The target is a bacterial DUF4314 domain-containing protein, and the sequence used may represent just one domain of it.

Target sequence: MPVNEWERLGRQAKVIKQRYPKGTQVCLGHMEGENDMPSGLKGTVSFVDDIGQIFVSWENGRSLPLNTEVDSFQVVSRPKKERDGFSR

Starting minibinder, 73 residues: MRVEDLEKHPKLRRPFMSYLRLLRGYYPGGLVKDPSQLDFYDDWFRELLMKAGFSREEAKEMVRRVKEYVMPE

Modelled complex:
């Protein structure tokens, strides 16, 4: 794989890390091929890895990362990091 | 069981694909720079293999084989 493709993936992962920080709560839309992962399932982002996968701890007890290219989900709430780190 | 069989396993296919994507970002590209991410995914996938019926030793061996599977020729 060409080196410039890895550089693009790294930039995408950085954007995804900024959009879905640790503590973001998500609601699953669709996850292909999974009977135990219904739409509407809630989860909490643990971290976003260096290739842009969003690692989520789901309330049904599973830990599965989201792939933004093929999975759908919605943000339910965001962590309070801005309040924690800046204004006080 | 062979690494290729994981792609067809009803309970492991999805986690395997996620693990494989991370490994490809680590070995060929060097994009994954934090070894703690690799350690976390190794532990995570090993636990899932054990829940699917692998012994601890079988799960450790499968993790090693998956890593070899993604390495360049």

The site on the target spanned strands carrying Phe47, Asp49, Gln53, Phe55 and Arg62 to Pro65, loops carrying Met31 to Glu34, Asp50, Ile51 and Asp71, and a helix bearing Trp6, Leu9 and Gly10. The binder met it with its second and third helices and the loop between them. Each mutant was made from the best design so far, called the parent. All structures were predicted, and each outcome came from comparing computed assessments of the interface, not from measurement.

## Mutant 1

With p.Gly29Val in helix 2 and p.Leu31His in the following loop, predicted affinity was essentially unchanged, and the parent was kept. Binder Leu31 had rested against target Trp6, Leu9, Gly10 and Ile51, whereas histidine touched only Trp6 and hydrogen-bonded to its backbone. Valine packed against that same tryptophan, which glycine had only grazed, so a gain may have offset a loss.

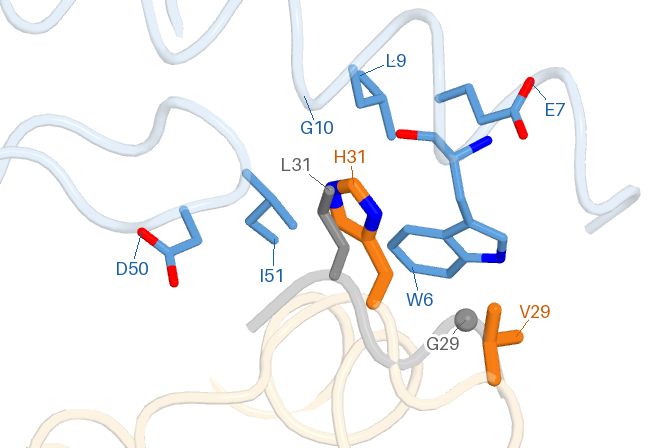
Binder p.Leu31His and p.Gly29Val, with old side chains gray and new ones orange, beside target residues in blue, including Trp6, Leu9 and Ile51. Each close-up shows one of several predicted models, with close polar atoms joined by dashes; the discussion ignores those that don't recur across predictions.

## Mutant 2

The helix 3 mutation p.Tyr41Ile underperformed in silico and was dropped. Tyrosine had lain against target Phe47, Asp49 and Phe55 and hydrogen-bonded to Asp49, while isoleucine reached only Phe55. Despite new packing elsewhere, a shorter side chain with no hydroxyl seemed a poor match for this aromatic and acidic patch.

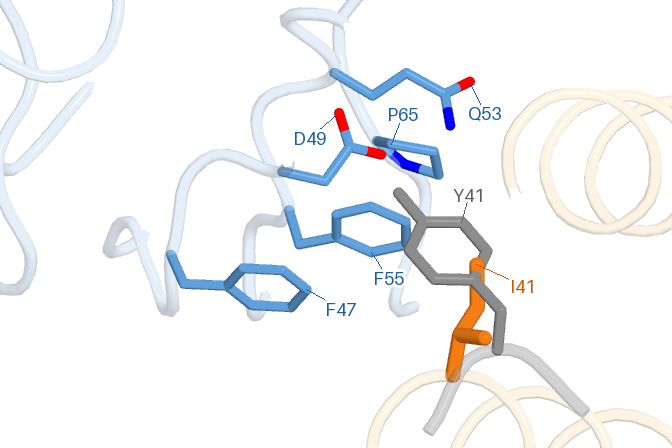
Binder p.Tyr41Ile with target Phe47, Asp49 and Phe55.

## Mutant 3

After p.Gln37Lys in helix 3, the modelled interface deteriorated sharply, so the parent stayed. Glutamine had packed against target Asp49 and Asp50, hydrogen-bonding to the backbone and side chain of Asp50. Lysine replaced this with a salt bridge to Asp50, and losses elsewhere included the hydrogen bond from binder Tyr41 to target Asp49. Opposite charge apparently could not substitute for an amide, which can both donate and accept hydrogen bonds.

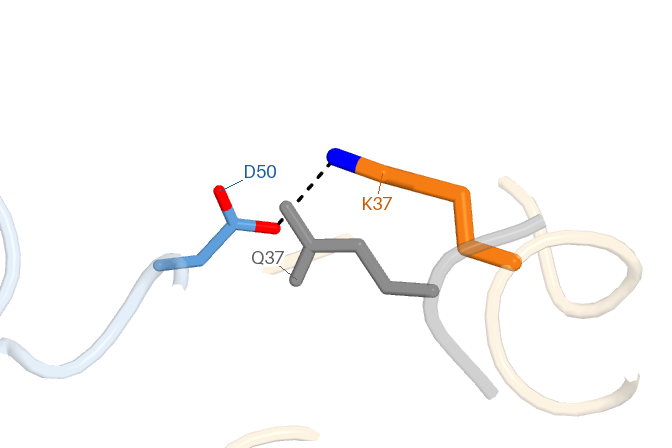
Binder p.Gln37Lys beside target Asp50, with the parent laid onto the mutant's pose.

## Mutant 4

The loop mutations p.Leu31Lys and p.Lys33His lowered predicted affinity and were not retained. Binder Lys31 formed a salt bridge with target Glu7 and still met Trp6 and Gly10, but lacked leucine's contacts with Leu9 and Ile51. Binder position 33 only brushed target Asp50 either way. Lost hydrophobic packing may have contributed, although mutant 1 had tolerated a similar loss and neither mutation was tested alone.

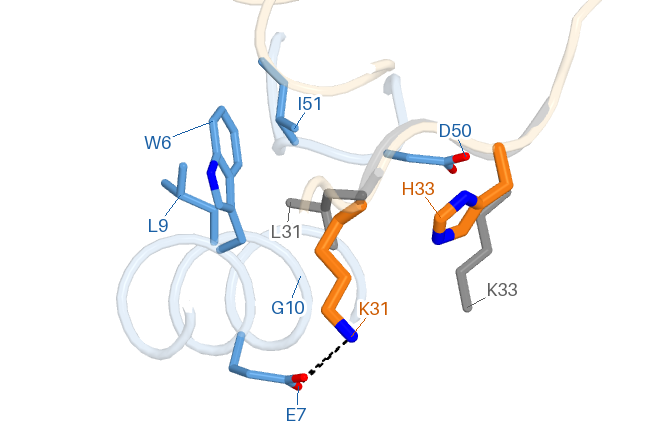
Binder p.Leu31Lys and p.Lys33His near target Trp6, Glu7, Leu9, Asp50 and Ile51.

## Mutant 5

Combining p.Ser18Lys in helix 2 with p.Tyr41Phe in helix 3 gave a mutant expected to be a much weaker binder, and it was discarded. It could not be placed reliably on the target, leaving its contacts unknown. In the parent, binder Ser18 had made a backbone hydrogen bond with target Gln53 and sat against Pro65. Lysine may have been too large there, and phenylalanine lacked the hydroxyl for bonding to target Asp49, but the effects could not be separated.

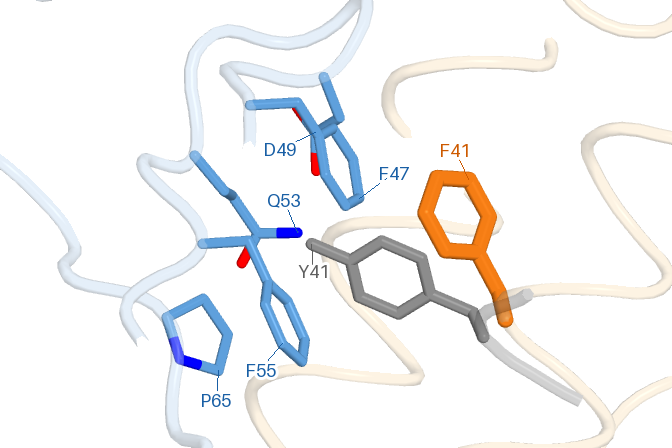
Binder p.Tyr41Phe laid onto the parent's pose, with target Phe47, Asp49 and Phe55.

## Mutant 6

With p.Arg14Lys in helix 2 and p.Leu31Phe in the loop, the modelled interaction got weaker, and the parent remained. Lysine preserved arginine's packing against target Met31 and Glu34 and its salt bridge to Asp71. Phenylalanine kept target Trp6 and Gly10 but exchanged Leu9 and Ile51 for Asp50. The visible change thus lay in the loop, though a cost from lysine could not be excluded.

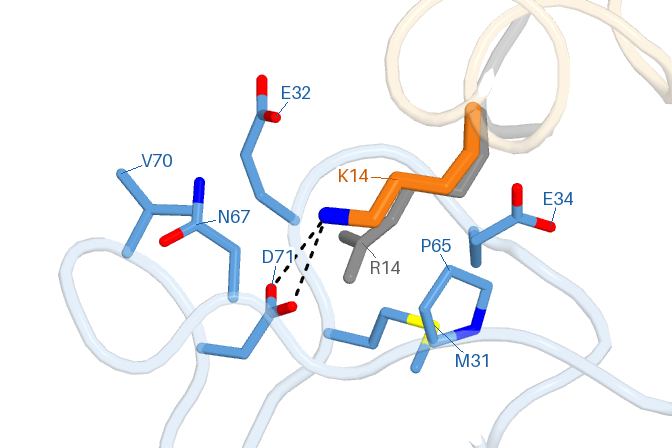
Binder p.Arg14Lys among target Met31, Glu34 and Asp71.

## Mutant 7

The pair p.Arg13Gly in helix 2 and p.Gln37Gly in helix 3 underperformed badly in silico and was set aside. Binder Arg13 had only skimmed target Gly33, whereas binder Gln37 had hydrogen-bonded to target Asp50. Neither glycine held a lasting contact. The binder shifted, and its loop lost packing against target Leu9, Gly10 and Asp50. Removing the amide was a plausible cause, and glycine may also have loosened the helices.

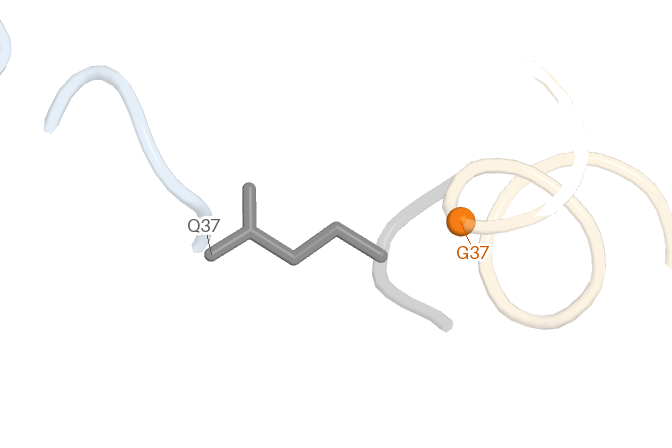
Binder p.Gln37Gly, with the parent laid onto the mutant's pose.

## Mutant 8

When p.Arg14Lys was paired with p.Phe40Arg in helix 3, predicted affinity was far lower, and neither was kept. No dependable model of the complex emerged. Binder Phe40 had packed against target Phe47 and Phe55, an aromatic surface probably ill suited to a charged replacement. Lysine had preserved the contacts of binder position 14 in mutant 6, which pointed towards position 40 without isolating it.

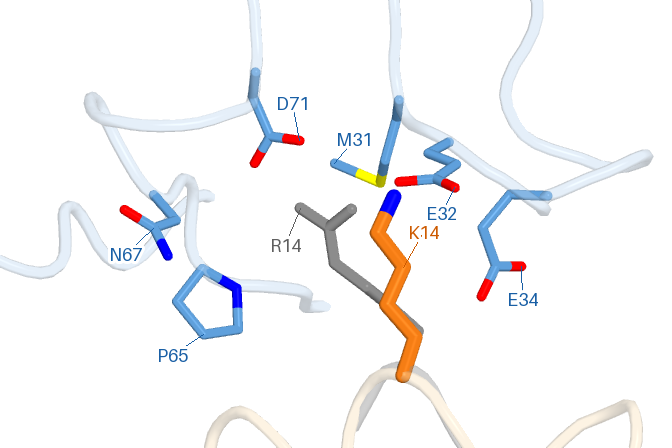
Binder p.Arg14Lys laid onto the parent's pose, with target Met31, Glu34 and Asp71.

## Mutant 9

The mutation p.Met50Leu in helix 3 left the modelled interface about as good as before and was not adopted. Neither side chain engaged the target consistently. A salt bridge appeared between binder Arg13 and target Glu32, without evident benefit.

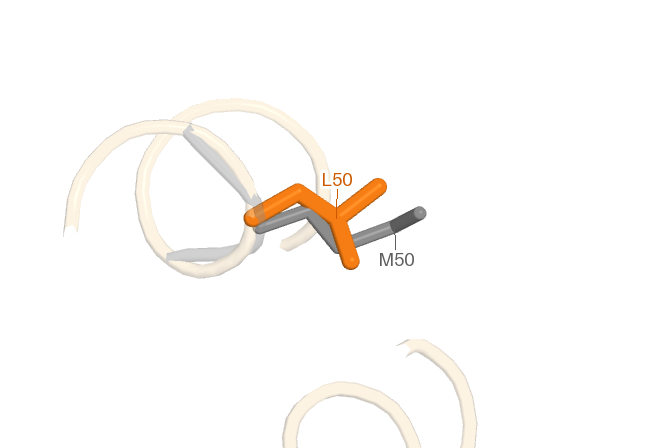
Close-up of p.Met50Leu in the binder.

## Mutant 10

In helix 2, p.Met17Leu and p.Leu22Phe together made no appreciable difference to predicted affinity, so the parent stood. Binder position 17 stayed off the interface, and phenylalanine lay against target Asp49 as leucine had. Binder Arg21 gained a salt bridge to target Glu69 while binder Tyr41 lost contact with target Phe47, changes that may have balanced out.

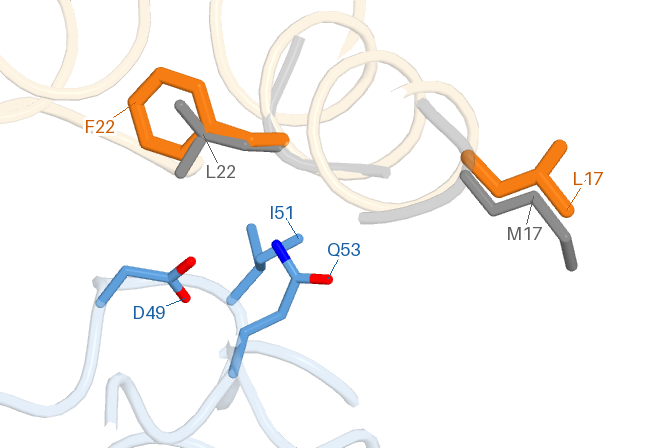
Binder p.Leu22Phe and p.Met17Leu with target Asp49, Ile51 and Gln53.

## Mutant 11

With p.Leu48Glu in helix 3 and p.Glu73Gln at the C terminus, the modelled interface improved, and both passed into the new parent. Leucine had made no persistent contact, but glutamate formed a salt bridge with target Arg62. Binder position 73 remained off the interface. The added charge pair was the likeliest explanation, although the mutations were not tested separately.

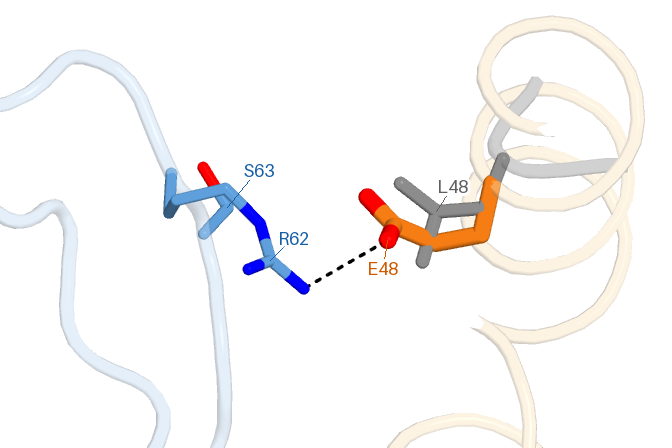
Binder p.Leu48Glu beside target Arg62 and Ser63.

## Mutant 12

The helix 2 mutant p.Arg14Tyr roughly matched its parent in silico and was not carried forward. In this parent, arginine had packed against target Met31, hydrogen-bonded to the backbones of Glu32 and Pro65, and formed a salt bridge with Asp71. Tyrosine packed more widely along the target's loops, kept the bond to Pro65 and hydrogen-bonded to Asp71, while binder Pro15 lost contact with target Leu64. A positive charge therefore seemed dispensable here.

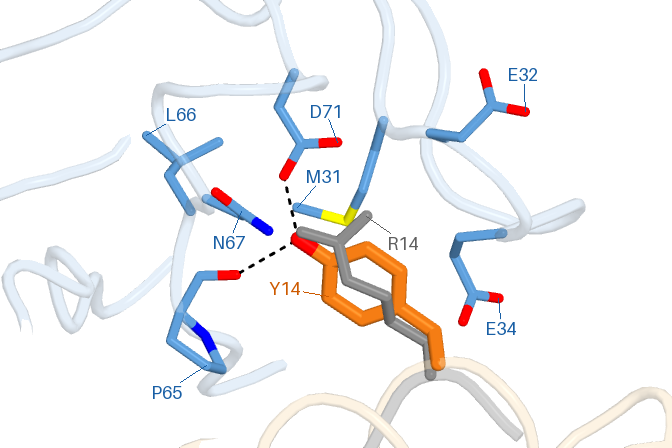
Binder p.Arg14Tyr with target Met31, Glu32, Glu34, Pro65 and Asp71.

## Mutant 13

Introducing p.Leu22His in helix 2 and p.Gln37Arg in helix 3 made the modelled interaction much weaker, and both were dropped. Binder position 22 had only marginal contacts before and after. Arginine lay against target Phe47, abandoning glutamine's packing and hydrogen bonds at Asp50, and binder Leu31 lost target Leu9. As in mutant 3, a long cation appeared unable to do the amide's job.

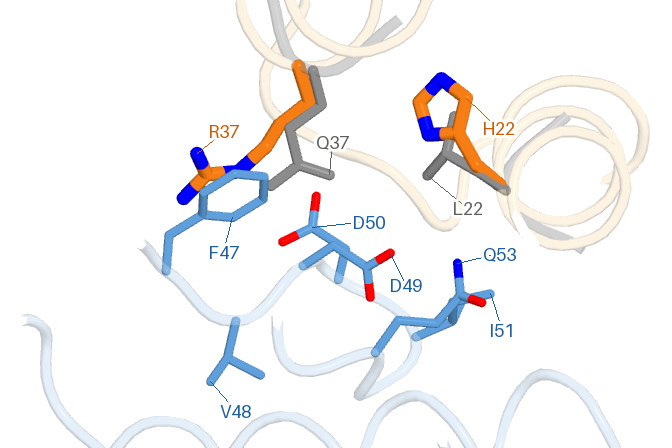
Binder p.Gln37Arg and p.Leu22His near target Phe47, Asp49, Asp50 and Gln53.

## Mutant 14

For p.Val32Phe in the loop with p.Tyr41Ile in helix 3, predicted affinity fell steeply, and the parent was retained. Valine had touched target Asp50, and phenylalanine also reached Trp6, Gly10 and Ile51, but binder Leu31 lost target Leu9 and Gly10. Isoleucine kept target Phe47 and Phe55 while forfeiting this parent's hydrogen bonds to Asp49 and Gln53. That probably repeated the cost seen in mutant 2, perhaps compounded by crowding in the loop.

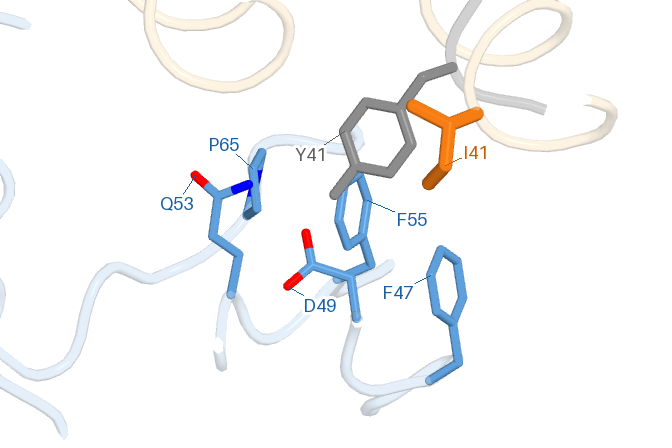
Binder p.Tyr41Ile with target Phe47, Asp49, Gln53 and Phe55.

## Mutant 15

A mutant carrying p.Arg13Ala and p.Gly25Trp, both in helix 2, was expected to be a far weaker binder and went no further. Alanine gave up only glancing contacts with target Glu32 and Gly33. Tryptophan packed against target Trp6 and Ile51, which glycine had scarcely reached, but binder Leu31 lost target Leu9, Gly10 and Ile51. The large ring may have displaced the loop from that surface.

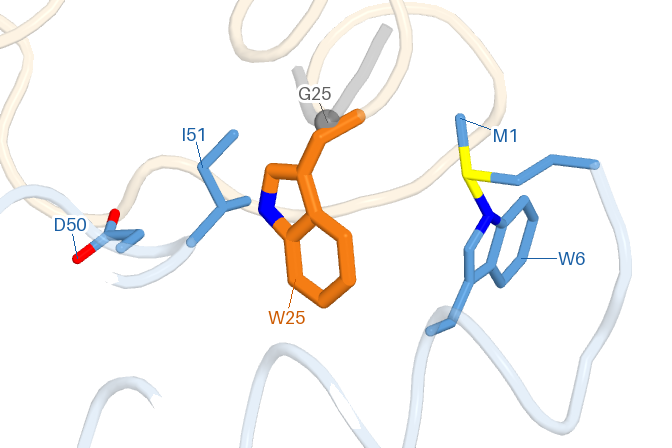
Binder p.Gly25Trp near target Trp6, Asp50 and Ile51.

## Mutant 16

Following p.Pro15His in helix 2 and p.Phe40Lys in helix 3, the modelled interface deteriorated greatly, leaving the parent in place. Histidine met target Leu64 as proline had. Lysine kept phenylalanine's contact with target Phe47 but not Phe55, and binder Leu31 lost target Gly10 and Ile51. Together with mutant 8, this suggested that the aromatic patch disfavored a cation, though neither mutant isolated that change.

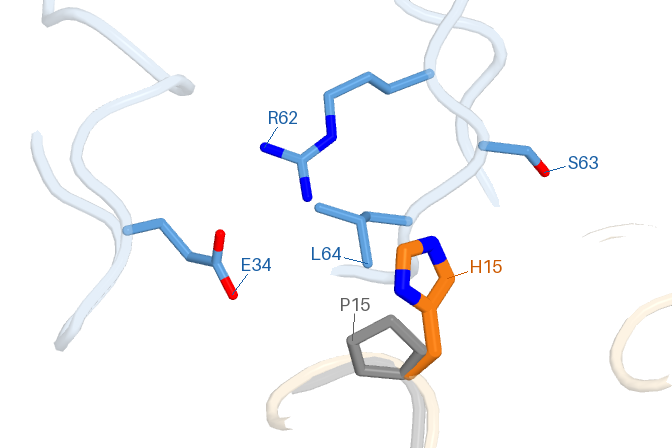
Binder p.Pro15His with target Glu34, Arg62, Ser63 and Leu64.

## Mutant 17

The mutant p.Pro28His, altered near the end of helix 2, outperformed its parent in silico and replaced it. Proline had made no sustained contact, and histidine only grazed target Trp6, so the contacts did not explain the gain. Removing proline may have eased the local helix geometry.

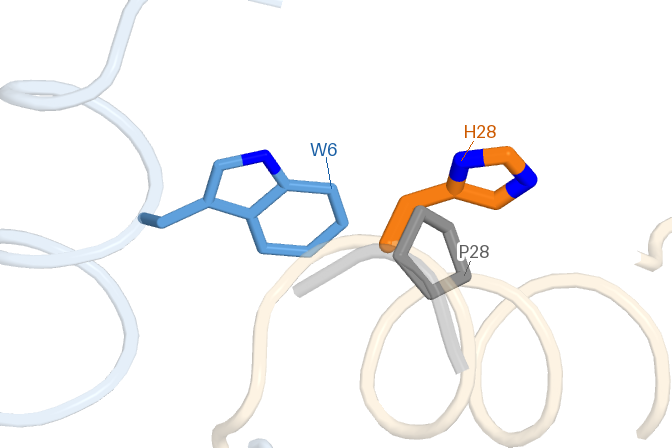
Binder p.Pro28His beside target Trp6.

## The design and its interface

The best design overall was mutant 17, carrying p.Pro28His, p.Leu48Glu and p.Glu73Gln. Its predicted affinity was far higher than that of the starting design, and its interface was modelled with confidence.

Final sequence: MRVEDLEKHPKLRRPFMSYLRLLRGYYHGGLVKDPSQLDFYDDWFREELMKAGFSREEAKEMVRRVKEYVMPQ

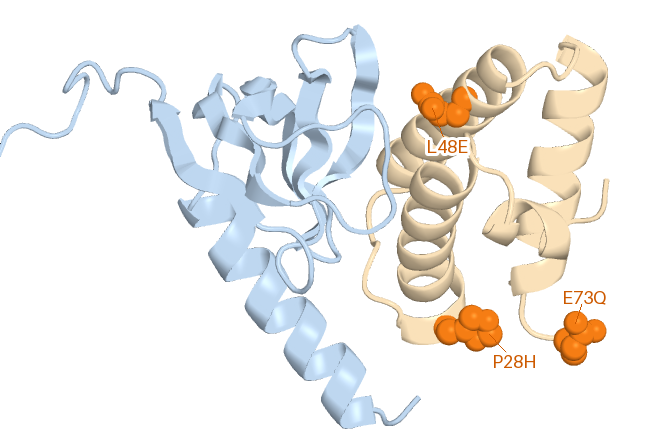
The whole final complex, with the target pale blue, the binder pale orange and side chains that differ from the start as orange spheres.

The predictions most clearly favored glutamine at binder position 37, hydrogen-bonded to target Asp50, and tyrosine at binder position 41, spanning target Phe47, Phe55 and Asp49. Paired mutations gave less direct support for an aromatic residue at binder position 40, a small one at 18 and an acid at 48 facing target Arg62. Binder position 14 accepted arginine or tyrosine as a partner for target Asp71, and histidine was preferred to proline at binder position 28. No mutant replacing binder Leu31 improved on its fit against the target's helix and Ile51. Binder Trp44 lay against target Phe55 and Pro65 and bonded to the Ser63 backbone, but was never varied.

The predictions argued against cations or glycine at binder position 37 and isoleucine at 41 and, more tentatively, against cations at 40 and bulk at 25 or 32 that competed with Leu31. Overall, they favored keeping the central hydrogen bonds and aromatic packing intact and adding complementary charge from a position not already engaged.